A nanobody against a cupin domain protein

The target is a cupin domain-containing protein from Pseudomonadaceae, and the sequence used here may be just one domain of it. The site combines strand residues, a short helix and a glycine-rich loop.

Target sequence: MITYSSANKDDELVYIGSPESLGATTLSETEIKLYARLDLGGGEAPLTTGLFEVTKGRFRFTYPFSELATLIEGEIEITDESGNSVTYEGGDGRSWFIRKGATVIWDVKSEKARKSFFSATTDI

Starting nanobody sequence: QVQLQESGGGLVQAGGSLRLSCAASGRTSYLTTMGWFRQAPGKEREFVAAISLSSGRTKYVDSVKGRFTISRDNSKNTVYLEMNSLKPEDTAVYYCGASPNVFGFSVREASFLYWGQGTQVTVSS

Backbone model:
């Protein structure tokens, strides 16, 4: 059993690149750095879970998987293709679900933001 | 946090063969893909071949299919590029790259965070 909570806000993560490293597009001038720790899956695994962290900035991402995620720390705004936006804050108890194939804009408002996540590559 | 060291480059006549090696050290357990790119003088660096460290799937640029084979050893710390039927147009500096890409099997250059110093391959006619 793996627990994800605010206690993970300082866990060591591995640098995994920029939004472009994931096939996303940086929209802001500030360099965005991405970090992760995978507790299951990664690469071509059908199911992945772990921690993900992103630094301040904006990027567009088309999801190659479906994702259920909860923000542990920071503040982000996610905007879908219809222009609907939601702001999430670490510890507010809210999760998002984004379907495979959806394009969103992430706007990381804080100096960094960290989420726990579960992803699946299966079509739904 | 990952260091890559290429070896095996050199001068070979057209039609000949070479085997490149790339040894990874450091925090290699986070790597999901390793591969080879090459850069000829006056050209942009181009993808050559990659292997998924999780599945063993491979991808190649069309111009090398059937001639080049990428593989890895059982330790997952070293990848090889077996180059056969070499042509003068294969002359380039060959770079080993590695990716901690957490999602999928990408051959985009931006996905590769760690790079070796490069090894020269020269194919004479």
């Amino acid at each position: 059993m793996i627990t994800y909570s605010s206690a993970n806000k300082d866990d060591e993560l591995v640098y995994i690149g920029s939004p472009e490293s994931l096939g996303a597009t940086t929209l802001s001038e500030t360099e965005i750095k991405l970090y992760a720790r995978l507790d299951l899956g990664g690469g071509e695994a059908p199911l992945t879970t772990g921690l993900f962290e992103v630094t301040k900035g904006r990027f567009r991402f088309t999801y190659p998987f479906s994702e259920l995620a909860t923000l542990i720390e920071g503040e982000i705004e996610i905007t879908d293709e219809s222009g609907n936006s939601v702001t999430y804050e670490g510890g507010d108890g809210r999760s998002w679900f984004i379907r495979k194939g959806a394009t969103v804009i992430w706007d990381v408002k804080s100096e960094k933001a960290r989420k726990s996540f579960f992803s699946a590559t299966t079509d739904i | 946090q990952v260091q890559l060291q290429e070896s095996g480059g050199g001068l070979v006549q057209a039609g000949g063969s070479l085997r490149l090696s790339c040894a990874a050290s450091g925090r290699t357990s986070y790597l999901t893909t390793m591969g080879w790119f090459r850069q000829a003088p006056g050209k942009e660096r181009e993808f050559v071949a990659a292997i998924s460290l999780s599945s063993g799937r491979t991808k190649y640029v069309d111009s090398v299919k059937g001639r080049f084979t990428i593989s890895r050893d059982n330790s997952k710390n070293t990848v090889y590029l077996e180059m056969n039927s070499l042509k003068p147009e294969d002359t380039a500096v060959y770079y080993c790259g590695a990716s901690p890409n957490v999602f999928g099997f990408s051959v985009r250059e931006a996905s590769f965070l760690y790079w070796g110093q490069g090894t020269q391959v020269t194919v004479s006619s």

Nothing here rests on binding measurements: every structure and every outcome is a prediction. Residues are numbered sequentially along each chain, without an antibody numbering scheme.

On the target, the strands contribute V14 to G17, A36, L38 and F117, the helix E20 to L22, and the loops G23 and G41 to E44. The starting binder meets the strands and helix mainly with CDR3, while CDR1 touches target V14 and G43 and CDR2 faces target E44. Each mutant carries one swap in the binder and is compared with the best design so far.

The mutant P100->A, in CDR3, ranks about the same as the start. Proline rests against target I16, which the smaller alanine only grazes. Binder V102 also loses touch with I16, while binder N101 gains a backbone hydrogen bond to target G43. The losses and gains may balance, and proline stays.

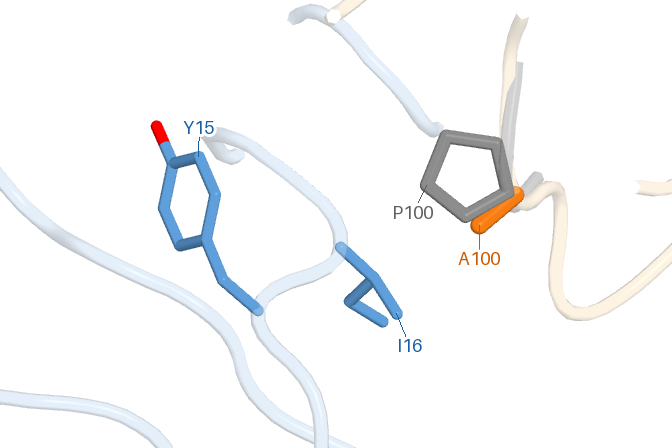
P100->A beside target Y15 and I16, with the old side chain gray, the new one orange and target residues blue. Only one of the repeated predictions is pictured each time, with dashes for its possible hydrogen bonds; some don't hold up in repeat predictions, and the text doesn't count them.

With T32->D, in CDR1, the nanobody is predicted to bind better. Threonine lies against target G43, whereas aspartate scarcely reaches it, and binder S52 loses its hydrogen bond to target E44. These contacts do not explain the gain. The mutant becomes the best design so far, and D32 is carried forward.

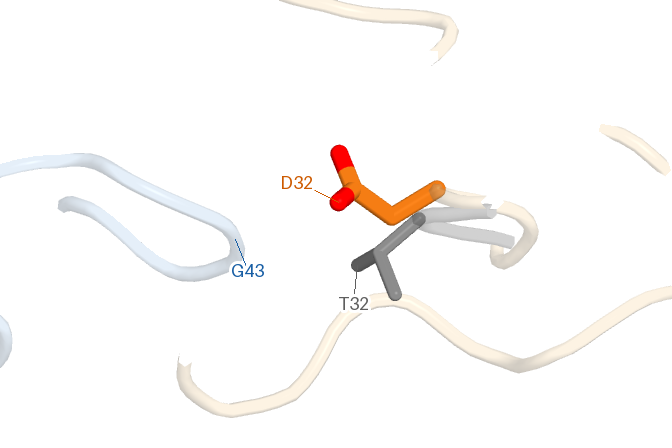
T32->D with target G43.

The CDR2 swap R57->Y is predicted to bind far more weakly. Arginine forms a salt bridge with target E44, but the uncharged tyrosine finds no lasting contact. Binder S55 loses its hydrogen bond to E44, and binder D32 now sits near that like charge. A new hydrogen bond from the backbone of binder F105 to E44 apparently cannot make up for the missing positive partner. Arginine is kept.

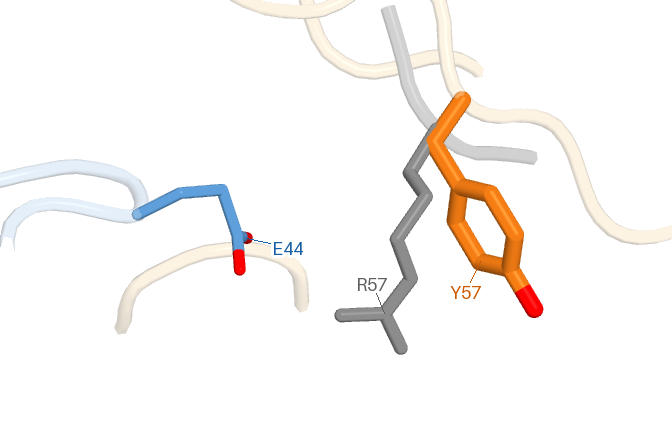
R57->Y with target E44.

N101->I, in CDR3, leaves the ranking essentially unchanged. Asparagine only brushes target L38, G42 and G43. Isoleucine settles against both glycines and makes a backbone hydrogen bond with G43, while binder S111 loses its bond to the backbone of target S21. The closer fit brings no net benefit, and the swap is not kept.

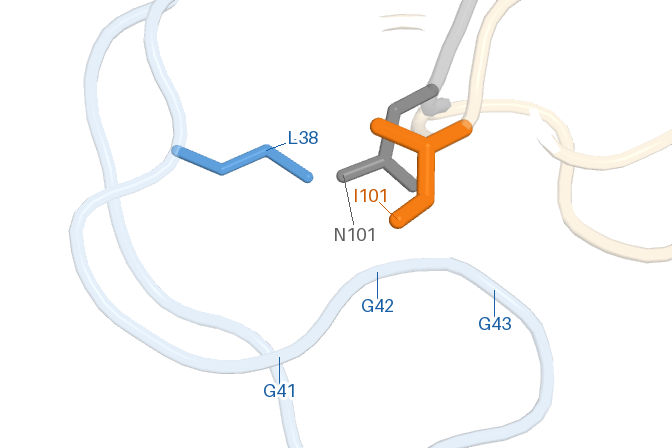
N101->I with target L38, G41, G42 and G43.

The mutant L113->F, also in CDR3, ranks far lower. Leucine lies along target Y15, I16 and G17, but with phenylalanine the complex cannot be modelled reliably, so its contacts are unknown. One possibility is that the rigid ring is too bulky to lie against this strand. Leucine stays.

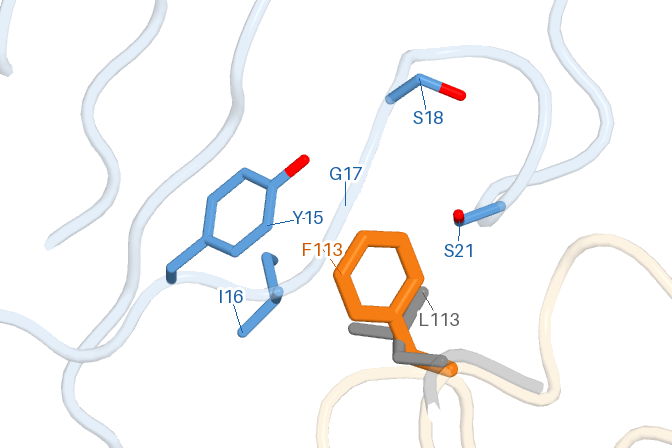
L113->F with target Y15, I16, G17, S18 and S21.

R108->Q, in CDR3, is predicted to bind worse. Arginine hydrogen-bonds to the backbone of target S21 and L22 and leans on G23. Glutamine merely skims target E20, and the bond from binder S111 to S21 goes too. Backbone carbonyls at the end of a helix suit a long, positively charged donor, a role the shorter, neutral amide probably cannot fill. The swap is dropped.

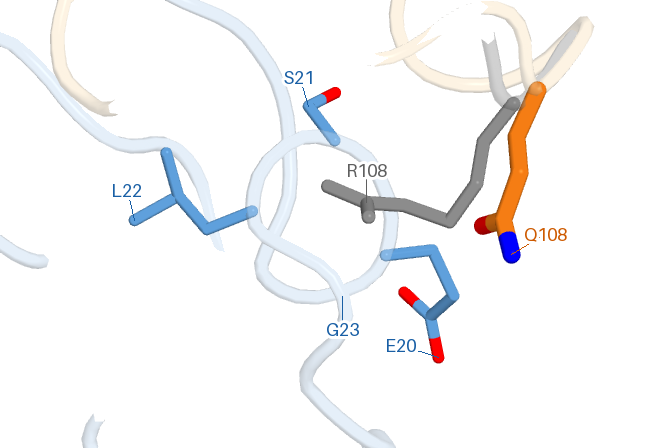
R108->Q with target E20, S21, L22 and G23.

R108->G ranks far lower than the best design so far. Glycine keeps none of arginine's contacts with target S21, L22 and G23, and binder S111 again loses its bond. The drop is larger than with glutamine, perhaps because removing the side chain also loosens CDR3. Arginine remains.

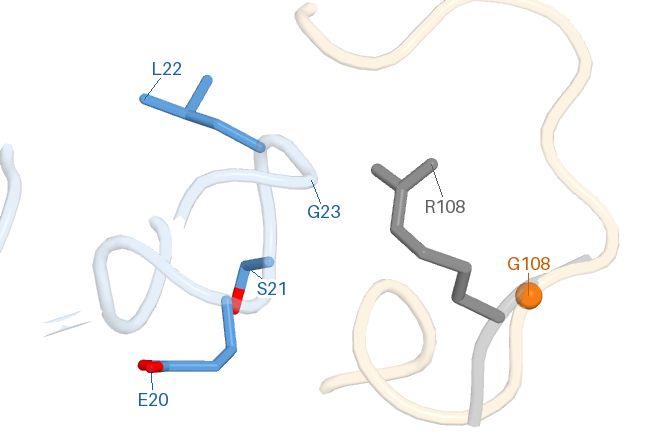
R108->G with target E20, S21, L22 and G23.

For N101->T, predicted binding is about the same. Where asparagine makes only glancing contact, threonine rests against target G42 and forms the backbone hydrogen bond with G43. Elsewhere, binder S111 loses its bond to target S21, and binder L113 leaves target G17. As with isoleucine, the bond to G43 uses main-chain atoms, which may be why the side chain makes little difference. Asparagine is retained.

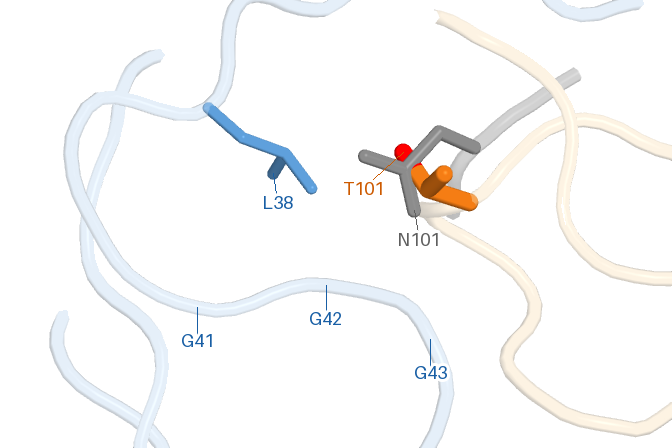
N101->T with target L38, G41, G42 and G43.

The CDR3 mutant V102->I is predicted to bind more tightly. In the best design so far, valine touches target I16, and isoleucine, one carbon larger, reaches both I16 and L38. Fuller coverage of this hydrophobic patch is the likely reason. Binder S111 loses its bond to target S21 here too, so that bond appears dispensable. I102 joins D32 in the new best design so far.

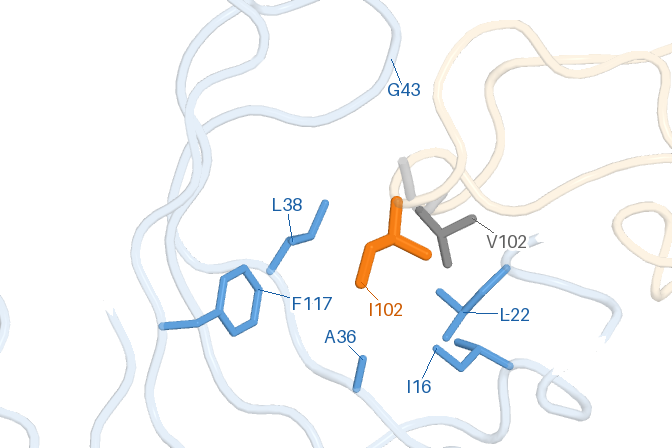
V102->I with target I16, L22, A36, L38, G43 and F117.

The reversion D32->T ranks lower. Both residues lie against target G43 in this background. With threonine, binder S52 regains its bond to target E44, and binder R57 and P100 rest against target E44 and I16 respectively. However, binder N101 loses its contact with target G42 and its backbone bond with G43, and binder F103 leaves I16. Aspartate may act indirectly, by influencing how CDR3 sits, and it is kept.

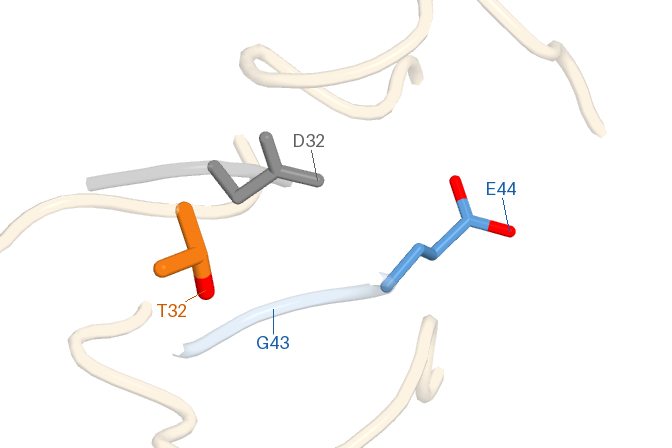
D32->T with target G43 and E44.

L113->V makes no clear difference to the ranking. Leucine here covers target I16 and G17, and valine touches these and Y15. Binder Q1 gains contact with target V14 and a hydrogen bond to the Y15 backbone, and binder P100 meets I16, while binder R108 slips off target G23. The strand seems to accept either aliphatic side chain, and leucine stays.

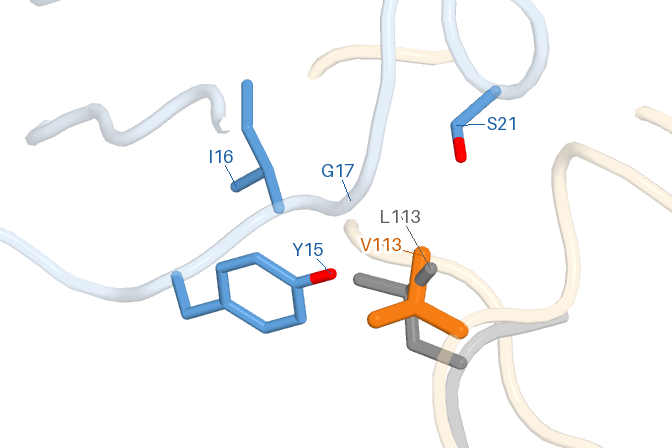
L113->V with target Y15, I16, G17 and S21.

With S54->H, in CDR2, the nanobody is predicted to bind much worse. Serine is only just in reach of target G43 and E44, and histidine makes no persistent contact. So small a change in contacts does not account for so large a drop, though the ring might disturb the shape of CDR2. Serine is retained.

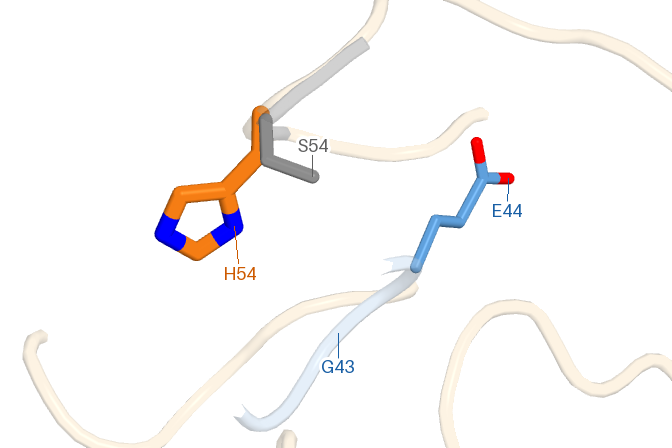
S54->H with target G43 and E44.

R57->Y, now in the design carrying I102, ranks far lower. The salt bridge to target E44 again disappears with nothing from tyrosine to replace it, and binder F105 loses its contact with E44. The same result in both backgrounds supports the inference that this charge pair anchors CDR2. Arginine stays.

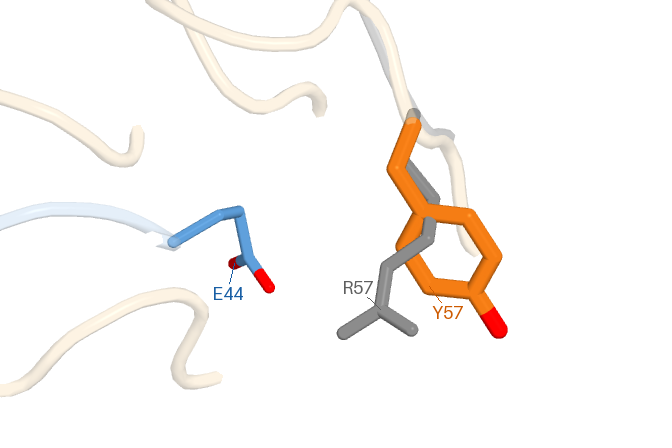
R57->Y with target E44.

The CDR3 mutant G104->R ranks about level with the best design so far. Glycine hardly meets target G43. Arginine lies against target G43 and T121 and hydrogen-bonds to T48 and the backbone of A45, while binder S55 moves against target E44. The cost of immobilizing and desolvating a long, charged side chain may cancel these gains. The swap is not kept.

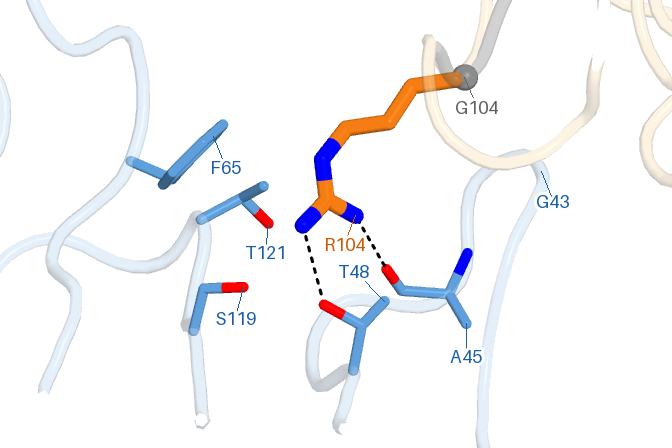
G104->R with target G43, A45, T48, F65, S119 and T121.

N101->F is predicted to bind far more weakly. In this background asparagine rests against target G42 and makes the backbone bond with G43, but phenylalanine yields no trustworthy model of the complex. Since isoleucine and threonine are tolerated in the earlier background, the trouble may be the size of the ring so close to the target's loop. Asparagine remains.

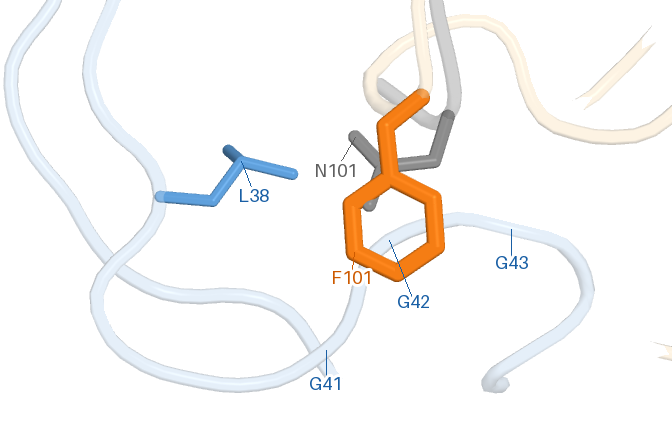
N101->F with target L38, G41, G42 and G43.

The best design overall carries T32->D and V102->I. It ranks far higher than the start, and its interface is predicted with confidence.

Final nanobody sequence: QVQLQESGGGLVQAGGSLRLSCAASGRTSYLDTMGWFRQAPGKEREFVAAISLSSGRTKYVDSVKGRFTISRDNSKNTVYLEMNSLKPEDTAVYYCGASPNIFGFSVREASFLYWGQGTQVTVSS

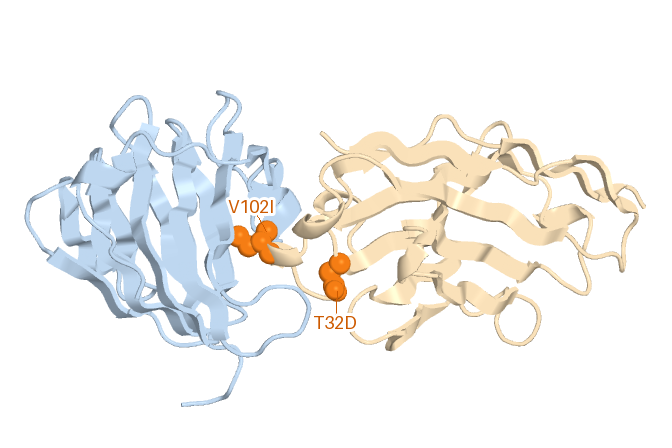
The whole final complex, with the target pale blue, the binder pale orange and the side chains that differ from the start as orange spheres.

The predictions favor a binder with arginine at 57 to pair with target E44, and arginine at 108 to bond to the target backbone around S21. They favor aliphatic side chains against the strands: isoleucine over valine at 102, spanning target I16 and L38, and leucine or valine at 113. Beside the glycine-rich loop, aspartate is preferred to threonine at 32 for reasons that remain uncertain, and 101 accepts asparagine, threonine or isoleucine. Binder Y30, S55, F103, F105 and A110 complete the modelled interface, though their importance is untested. Alanine at 100 and arginine at 104 are tolerated without benefit. The changes to avoid are giving up either anchoring arginine, placing phenylalanine at 101 or 113, and putting histidine in place of the small serine at 54.